# Designing a minibinder against creatininase

The target is a creatininase from Pseudomonadota, a member of the enzyme family that converts creatinine to creatine. The site considered here is a mostly helical surface with both nonpolar and charged side chains, and the binder is a 69-residue protein with three helices. Every structure and binding outcome described here is a computational prediction, not a measurement.

Target sequence: MPDKLPPLPPRSRQWSDLVTNDFATLDLPRVIAVMPLGATEQHGPHLPLSVDANLAHSMVHAAIAHLPSSVPALFLPVQRIGYSPEHSAFAGTLSLKADTVIRLWTDIAESVAVSGVSKLVLFNTHGGNVGLMDVVARDLRMRLGMLVYCVSWFNLPLKGADGEELMARFSADEQRFGVHGGEVETAMMLALKPRLVRKTKAQNFVSSSQRRSQDFPILGNGKSAKLAWAAQDLHPDGAAGNAAAAQPEDGLALVDAAGRSLAALLEEIDRLPPDTLRGMG

Starting binder sequence: DVMEDYKASFRKLMAGDDTAANFKKISALLKLLLRQLTFNADDYSEDERQAIREMVEALAERLERMLAQ

Co-folded model of the target and the binder:
Amino acid sequence: MPDKLPPLPPRSRQWSDLVTNDFATLDLPRVIAVMPLGATEQHGPHLPLSVDANLAHSMVHAAIAHLPSSVPALFLPVQRIGYSPEHSAFAGTLSLKADTVIRLWTDIAESVAVSGVSKLVLFNTHGGNVGLMDVVARDLRMRLGMLVYCVSWFNLPLKGADGEELMARFSADEQRFGVHGGEVETAMMLALKPRLVRKTKAQNFVSSSQRRSQDFPILGNGKSAKLAWAAQDLHPDGAAGNAAAAQPEDGLALVDAAGRSLAALLEEIDRLPPDTLRGMG
Amino acid sequence: DVMEDYKASFRKLMAGDDTAANFKKISALLKLLLRQLTFNADDYSEDERQAIREMVEALAERLERMLAQ
């Protein structure tokens, strides 16, 4: 089977730290490129615009700490601006148009393909990016034959080192309705960048979605219908969830757990059979 | 104020007992403080960084004593 020496590990997990000749030493068909996707958008009166970008950066670093040297993952630069029109009523939000975002992410992924790498993870920390990720991922599969996974941090298994389900630390209402700048994101930012958090402005930002869940059996059931809200529709301050309850210890545990799960997910991609994709699109 | 919060947590945990629950809390505070020195040092004055280093030293020493028992 091997008619050459095993590939050397990369000198860095960061794509942009390599020199061009490093790619000659990689087993390019095995390499998994990870494109971290964040945003620059309002997160209520208590959190900086940079929440999603900081989460993407920090979870990538946590994942790198858990990756075995044998797993050939490389991480692209974090995309710190994404698709955030739902936050446009609030000063400081930076959003690209949908077609710009699609073209931008597609162009980056095409450059990855030109380098000989055909496995890609779109690793996302911002819910507003999800729809465009799906469009880009399908296009890359069909046009370029790339193996593409869309992964949002909040869909990963989130277990503590002792096996604890970390989301169980948050109330059922918080898990369901704390969708923006709530207890979870505030806890993570208190751990990661505490001096960017305006703790005295953290409140219980009760979402209008809670009332809809009480009044509307289909619209409010959390499954049948997805409202295209603007952030102020959920709460006038643009946040949803009990940010006042946030504890930095919970936030640190979540960042570490997301990192462990992302590393484990990358190990699983490396184990996929070579015939996982059948032909070009 | 972040420094006031850290100092309050530090005093509370150092006054606590040698239980497994307190060990976990001391470990969590140590990790949070080390992260500040490693990734966010420029967010703090030199006096603040020194206070954080002193808390880190004391927390680490406490954990070592608890592990030796």

Binder helix 2 lies against target residues Ala191 to Arg195 and Pro248 to Leu252, and also reaches target Ser58. Helices 1 and 3 bring acidic side chains toward target Arg195 and Lys199. Substitutions always refer to the binder, and each variant is compared with the reference, the best design up to that point.

## Helix 2 and the basic patch beside it

The first variant carries Leu32Asp. Binder Leu32, in helix 2, packs against target Ala191, Pro248 and Leu252. The binder bearing this substitution is predicted to stick far less well than the reference, and the model cannot place it reliably on the target. The likely reason is that a carboxylate must shed water to enter this nonpolar patch and finds no charged partner there in return.

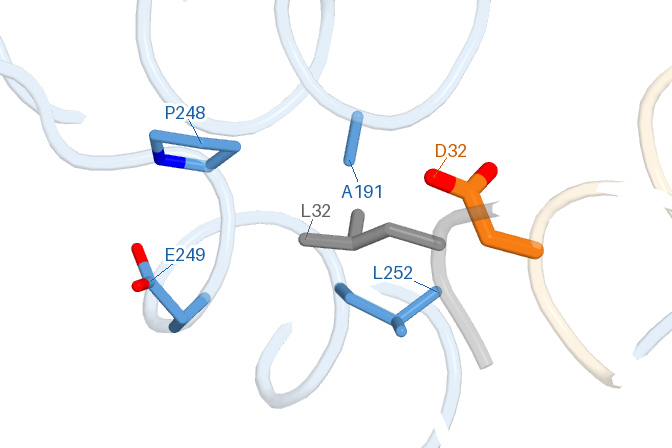
Leu32Asp near target Ala191, Pro248, Glu249 and Leu252, with the old side chain in gray, the new one in orange and target residues in blue. In every panel, a dashed line is a polar contact in that particular model; the text follows the consensus of the predictions, so the two can differ.

Tyr44Leu changes a binder loop residue that rests against target Arg195. With leucine in place, predicted binding falls sharply, and no dependable binding arrangement emerges. An aromatic ring offers arginine a broad, electron-rich face, which a branched aliphatic side chain probably cannot replace.

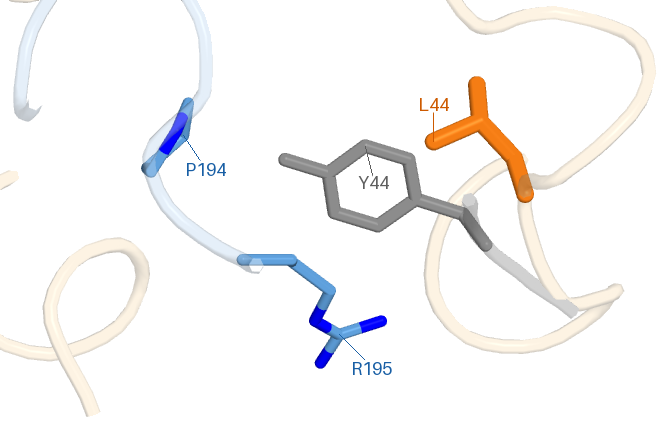
Tyr44Leu laid onto the reference pose, with target Pro194 and Arg195.

Asp5Ser/Glu48Asp alters the salt bridges from binder Asp5 in helix 1 to target Lys199 and from binder Glu48 in helix 3 to target Arg195. Taken together, the substitutions appear to disfavor binding strongly, and the modelled position of the binder becomes uncertain. Serine has no charge, and aspartate keeps the charge with a shorter reach. Either change could weaken an ion pair, but their effects cannot be separated here.

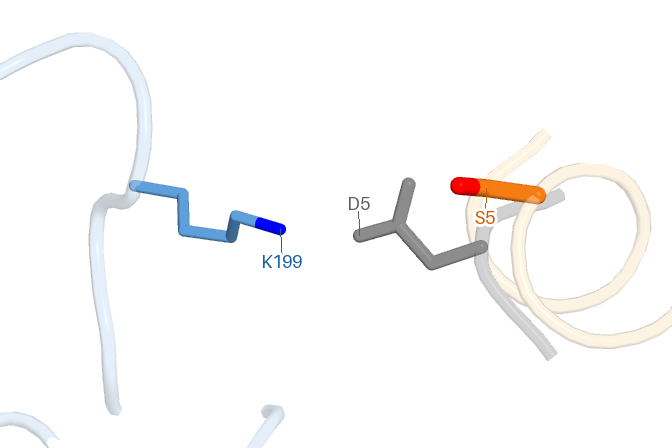
Asp5Ser laid onto the reference pose, with target Lys199.

The next variant is Met3Glu/Asn40Trp. Binder Met3, in helix 1, only grazes target Arg195, while Asn40, in helix 2, hydrogen bonds to the backbone of target Leu192 and both bonds to and packs against Lys193. When these substitutions enter the binder, predicted affinity drops steeply, with no trustworthy model of the complex. A bulky indole would struggle to copy the close polar contacts of asparagine, although Met3Glu may contribute too.

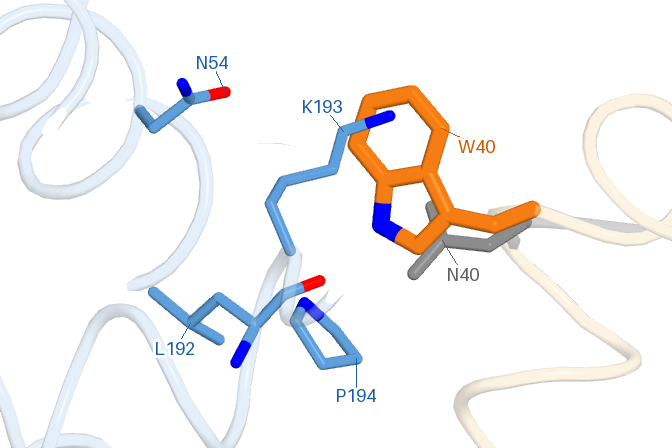
Asn40Trp laid onto the reference pose, with target Asn54, Leu192, Lys193 and Pro194.

Leu32Phe/Arg35Lys changes positions one turn apart in helix 2. Binder Leu32 occupies the nonpolar patch, and Arg35 hydrogen bonds to target Ser58 and packs against Leu192. The pair leaves the predicted hold on the target much looser, again without a reliable placement. Phenylalanine may be too large for the patch, and lysine lacks the broad guanidinium group of arginine, but this variant cannot apportion the loss.

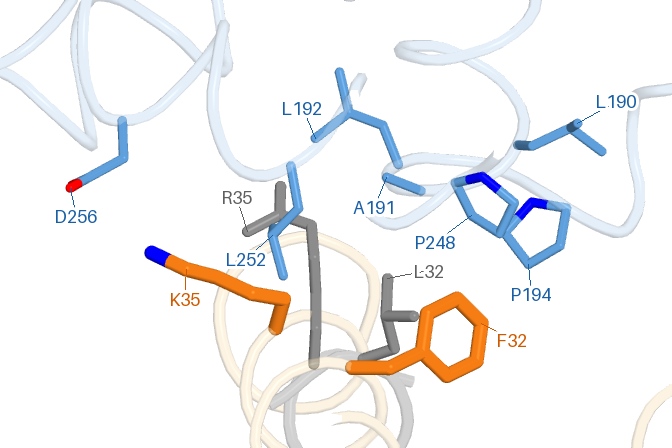
Leu32Phe/Arg35Lys, with target residues including Ala191, Leu192, Pro248 and Leu252.

## The flanking helices and the periphery

Met3Trp puts a large ring at the helix 1 position that lightly brushes target Arg195. This binder is predicted to stick less well than the reference. Trp3 makes no more contact than methionine did, while binder Val2 gains packing against target Leu190 and Lys199, and Tyr6 gains a hydrogen bond to the Leu190 backbone. Helix 1 may have shifted, but these added contacts do not explain the decline.

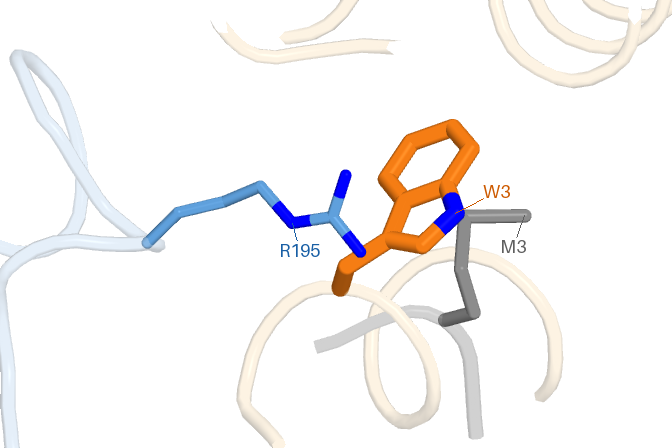
Met3Trp beside target Arg195.

Glu48Leu replaces the helix 3 carboxylate that pairs with target Arg195. With leucine in place, computed binding falls. Leu48 finds no lasting partner, and binder Asp1 also loses its salt bridge to Arg195. The arginine thus loses acidic partners on both sides, which suggests that negative charge is what suits position 48.

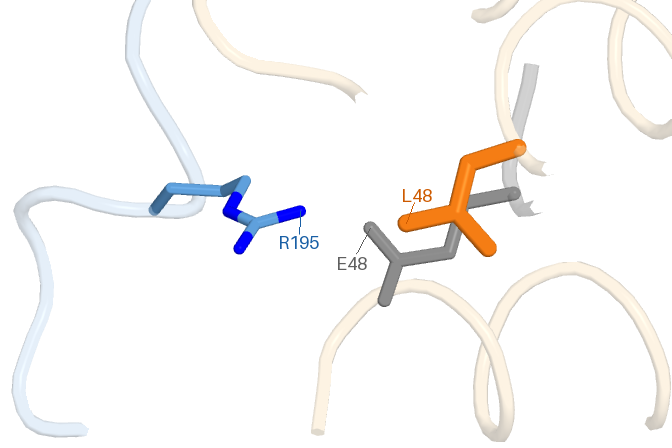
Glu48Leu beside target Arg195.

Tyr6Trp enlarges an aromatic residue in helix 1 that makes only glancing contact with target Pro194. Taken on its own, it appears to disfavor binding in the model. Trp6 does pack against Pro194, so the contacts give no clear cause. A fuller contact at one position need not improve the complex as a whole.

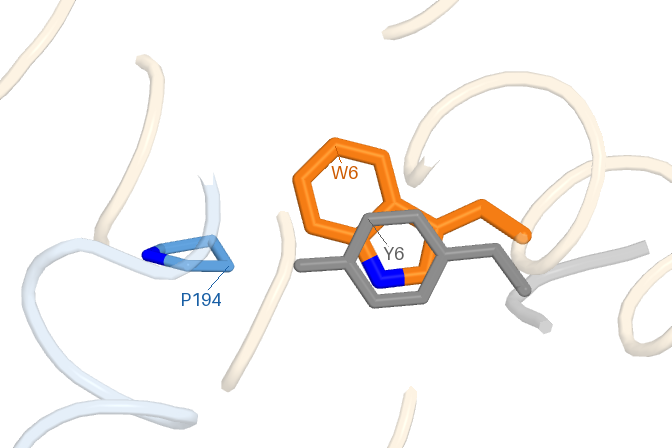
Tyr6Trp beside target Pro194.

Gly16Ala/Ala20Pro changes a loop residue and a residue at the start of binder helix 2, neither in steady contact with the target. When both enter the binder, predicted affinity rises, and this variant becomes the reference. The new residues also stay clear of the target, so the gain has no direct explanation at the interface. Alanine restricts the backbone more than glycine, and proline often suits the first turn of a helix, so either might steady the binder's fold.

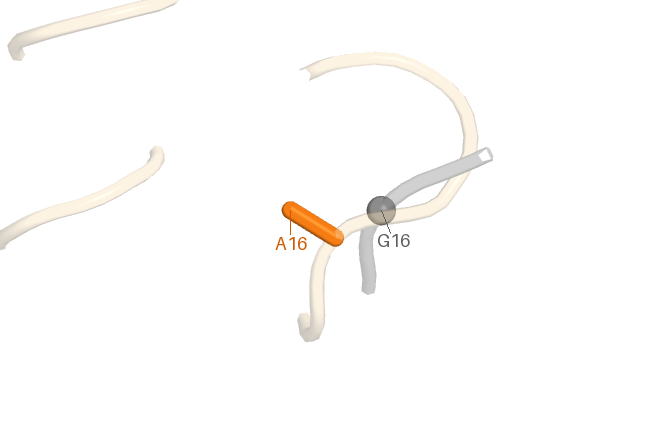
Gly16Ala, with no target residue close enough to be drawn.

## Around target Leu192 and Pro194

Val2Glu/Arg35Lys alters binder Val2, which packs against target Pro194 from helix 1, and Arg35, the partner of target Ser58 and Leu192. The pair leaves the modelled hold much looser than that of the reference. Glu2 packs against Pro194 and Arg195 and forms a salt bridge with the latter, whereas Lys35 is left only skimming Ala191. The new ion pair evidently does not offset what the variant gives up.

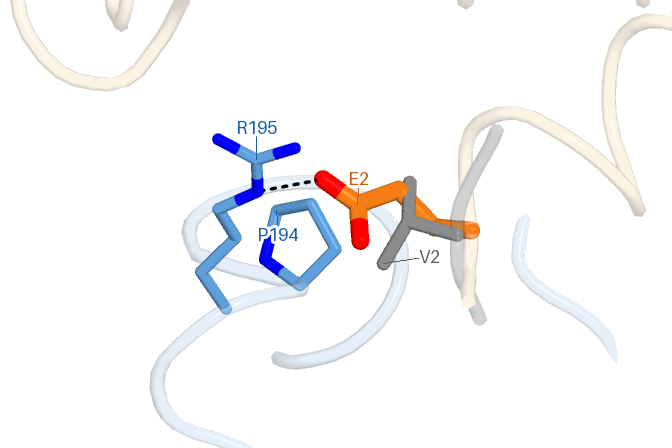
Val2Glu with target Pro194 and Arg195.

Arg35Lys is next made alone, keeping the positive charge on the side chain that reaches target Ser58 and Leu192. This binder is predicted to stick less well than the reference. Lys35 loses both contacts and lies against target Leu252 instead, so shape and reach probably matter more here than charge. The decline is smaller than in the preceding variant, implying that Val2Glu adds a cost, at least alongside Lys35.

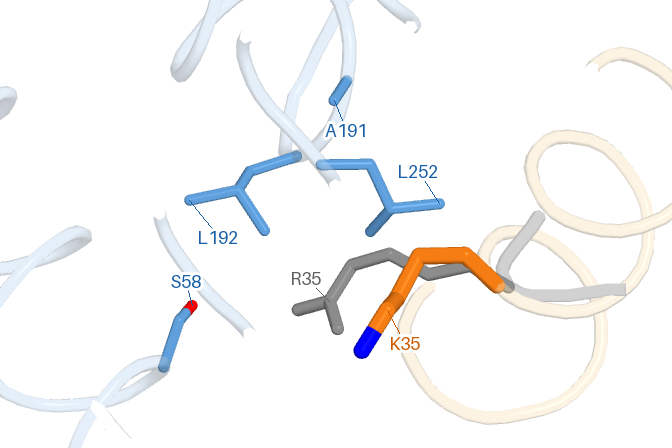
Arg35Lys with target Ser58, Ala191, Leu192 and Leu252.

Arg35Asp/Glu48Pro replaces the same helix 2 arginine and the helix 3 glutamate that pairs with target Arg195. With both in place, predicted binding falls sharply, and the model finds no convincing way to seat the binder. Aspartate is short and charged for a position next to target Leu192, while proline removes a carboxylate and may distort helix 3. Either could account for the loss.

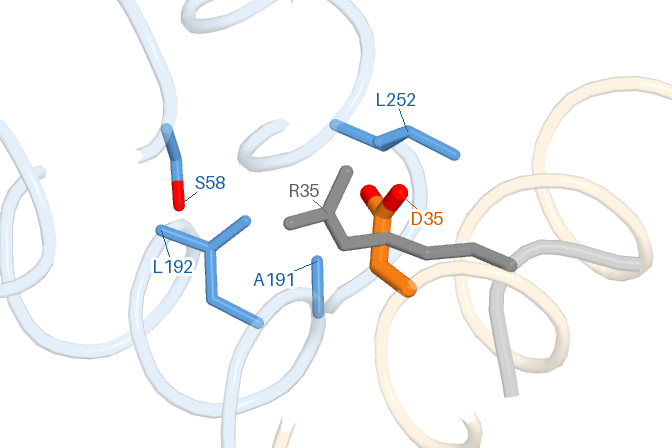
Arg35Asp laid onto the reference pose, with target Ser58, Ala191, Leu192 and Leu252.

Gln36Ser shortens a helix 2 side chain that hydrogen bonds to the backbone of target Ala191 and packs against Pro194. Taken on its own, it appears to disfavor binding strongly, leaving the predicted pose unresolved. Serine can form hydrogen bonds, but it is probably too short to reach that backbone or cover the proline.

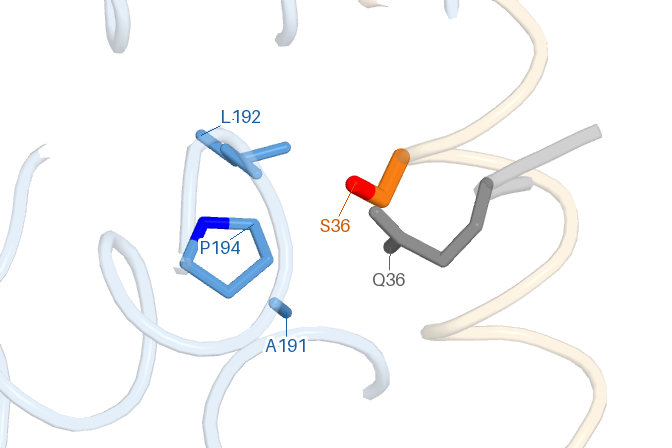
Gln36Ser laid onto the reference pose, with target Ala191, Leu192 and Pro194.

Arg35Tyr exchanges the arginine that contacts target Ser58 and Leu192 for an uncharged aromatic residue. When it enters the binder, predicted affinity rises, and the substitution is carried into the reference. Tyr35 preserves the hydrogen bond to Ser58 and packs against both Leu192 and Leu252. Its ring seems able to span these leucines, where lysine reached only Leu252, while its hydroxyl supplies a polar tip.

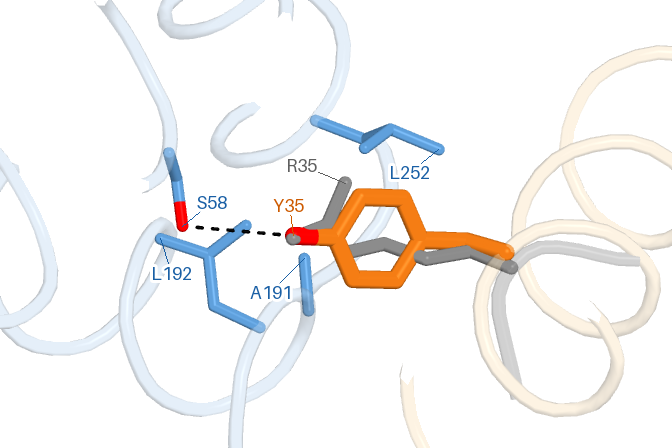
Arg35Tyr with target Ser58, Ala191, Leu192 and Leu252.

## The target surface from Gln247 to Leu252

Ser9Lys/Glu61Arg places basic side chains in binder helices 1 and 3, at positions with no persistent target contact. The pair leaves the predicted hold tighter, and both substitutions join the reference. Lys9 hydrogen bonds to target Gln247, packs against Pro248 and Glu249, and forms a salt bridge with Glu249, while Arg61 stays out of contact. Lys9 is the more obvious source of the gain, though no variant isolates it.

Other contacts shift as well. Binder Lys24 gains a salt bridge to target Glu164 but comes near the like charge of Arg169. Binder Val2 no longer packs against target Arg195, and the hydrogen bonds from Tyr35 to Ser58 and from Asn40 to Lys193 disappear, so these seem dispensable.

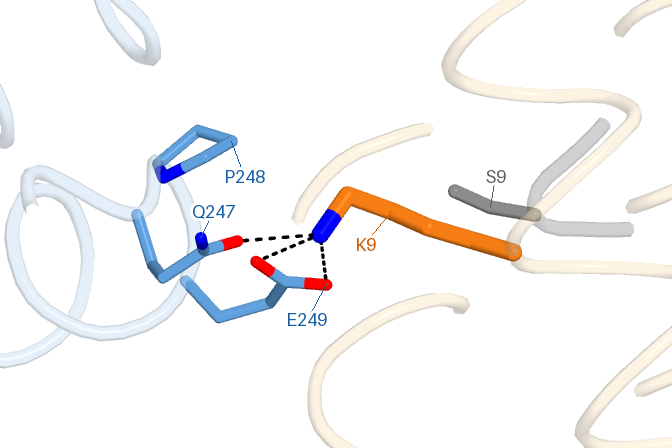
Ser9Lys with target Gln247, Pro248 and Glu249.

Leu32Arg/Tyr35Asn replaces binder Leu32, now packed against target Ala191, Pro248, Glu249 and Leu252, and Tyr35, which covers Leu192 and Leu252. This binder is predicted to stick far less well than the reference. Arg32 forms a salt bridge with Glu249 but leaves Ala191 and Leu252, and Asn35 keeps only Leu252. Binder Asp5 loses target Lys199, and Lys9 loses Gln247 and Pro248. Fresh contacts elsewhere, including binder Phe39 against target His61, apparently cannot make up for the reduced nonpolar packing and the disturbed helix 1.

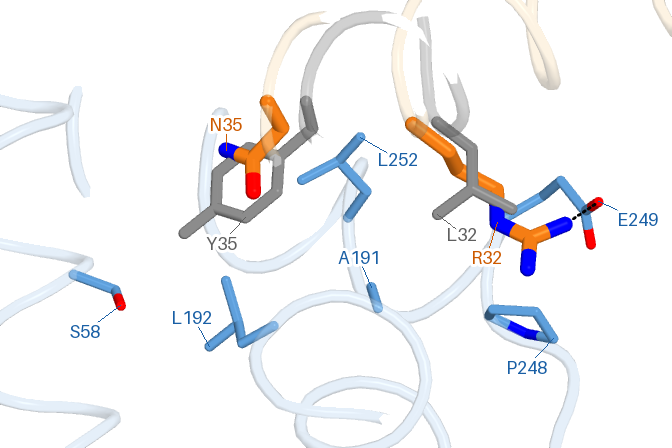
Leu32Arg/Tyr35Asn with target Ser58, Ala191, Leu192, Pro248, Glu249 and Leu252.

Asp5Gln/Leu32Ile neutralizes the binder residue paired with target Lys199 and swaps the leucine in the nonpolar patch for its isomer. With both in place, computed binding falls steeply. Ile32 keeps the same partners as leucine, but Gln5 hardly reaches Lys199, and binder Lys9 loses its hydrogen bond to Gln247 and its packing against Pro248 and Glu249. Polar contacts to target Ser58 and Lys193 appear without rescuing the variant. A weakened anchor for helix 1 is a plausible cause, although the different branching of isoleucine may also matter.

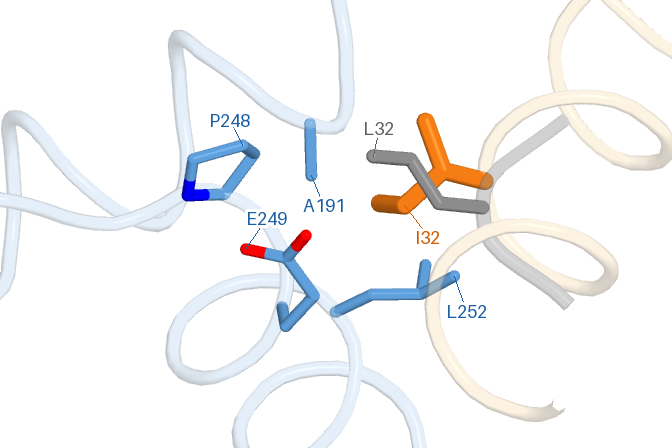
Leu32Ile with target Ala191, Pro248, Glu249 and Leu252.

## What the target wants from a binder

The best design carries Ser9Lys/Gly16Ala/Ala20Pro/Arg35Tyr/Glu61Arg. It is predicted to bind far better than the starting design, and its interface is modelled with confidence.

Final binder sequence: DVMEDYKAKFRKLMAADDTPANFKKISALLKLLLYQLTFNADDYSEDERQAIREMVEALARRLERMLAQ

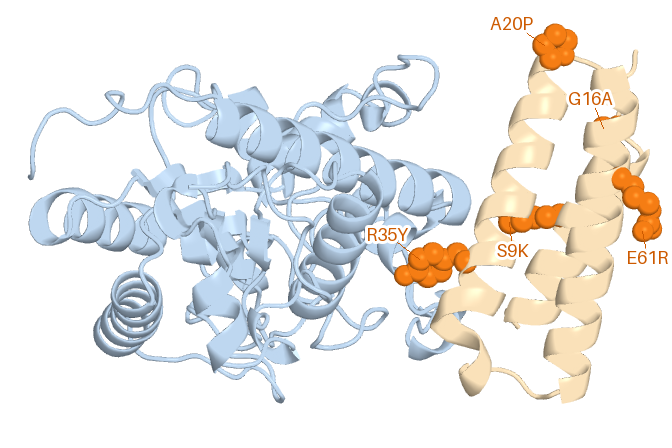
The final complex, with the target in pale blue, the binder in pale orange and the side chains that differ from the start as orange spheres.

The predictions favor a nonpolar center on binder helix 2, with Leu32 against target Ala191, Pro248 and Leu252, and a large ring, Tyr35, across Leu192 and Leu252. Next to these, the amides of binder Gln36 and Asn40 hydrogen bond to the target backbone at Ala191 and Leu192.

Around this center they favor complementary charge. Binder Asp5 meets target Lys199, and Glu48 meets Arg195, which also lies against the aromatic Tyr44. On the acidic side, binder Lys9 meets target Glu249, and Lys24 meets Asp162 and Glu164. Away from the interface, Ala16 and Pro20 are favored as a pair.

The predictions argue against charge at binder position 32, lysine or short polar residues at 35, a shorter side chain at 36, leucine at 44 or 48, and tryptophan at 3 or 6. Replacing Asp5 or Asn40 also looks risky, though each was changed only alongside another residue. A new salt bridge is unlikely to help if it comes at the expense of the central packing.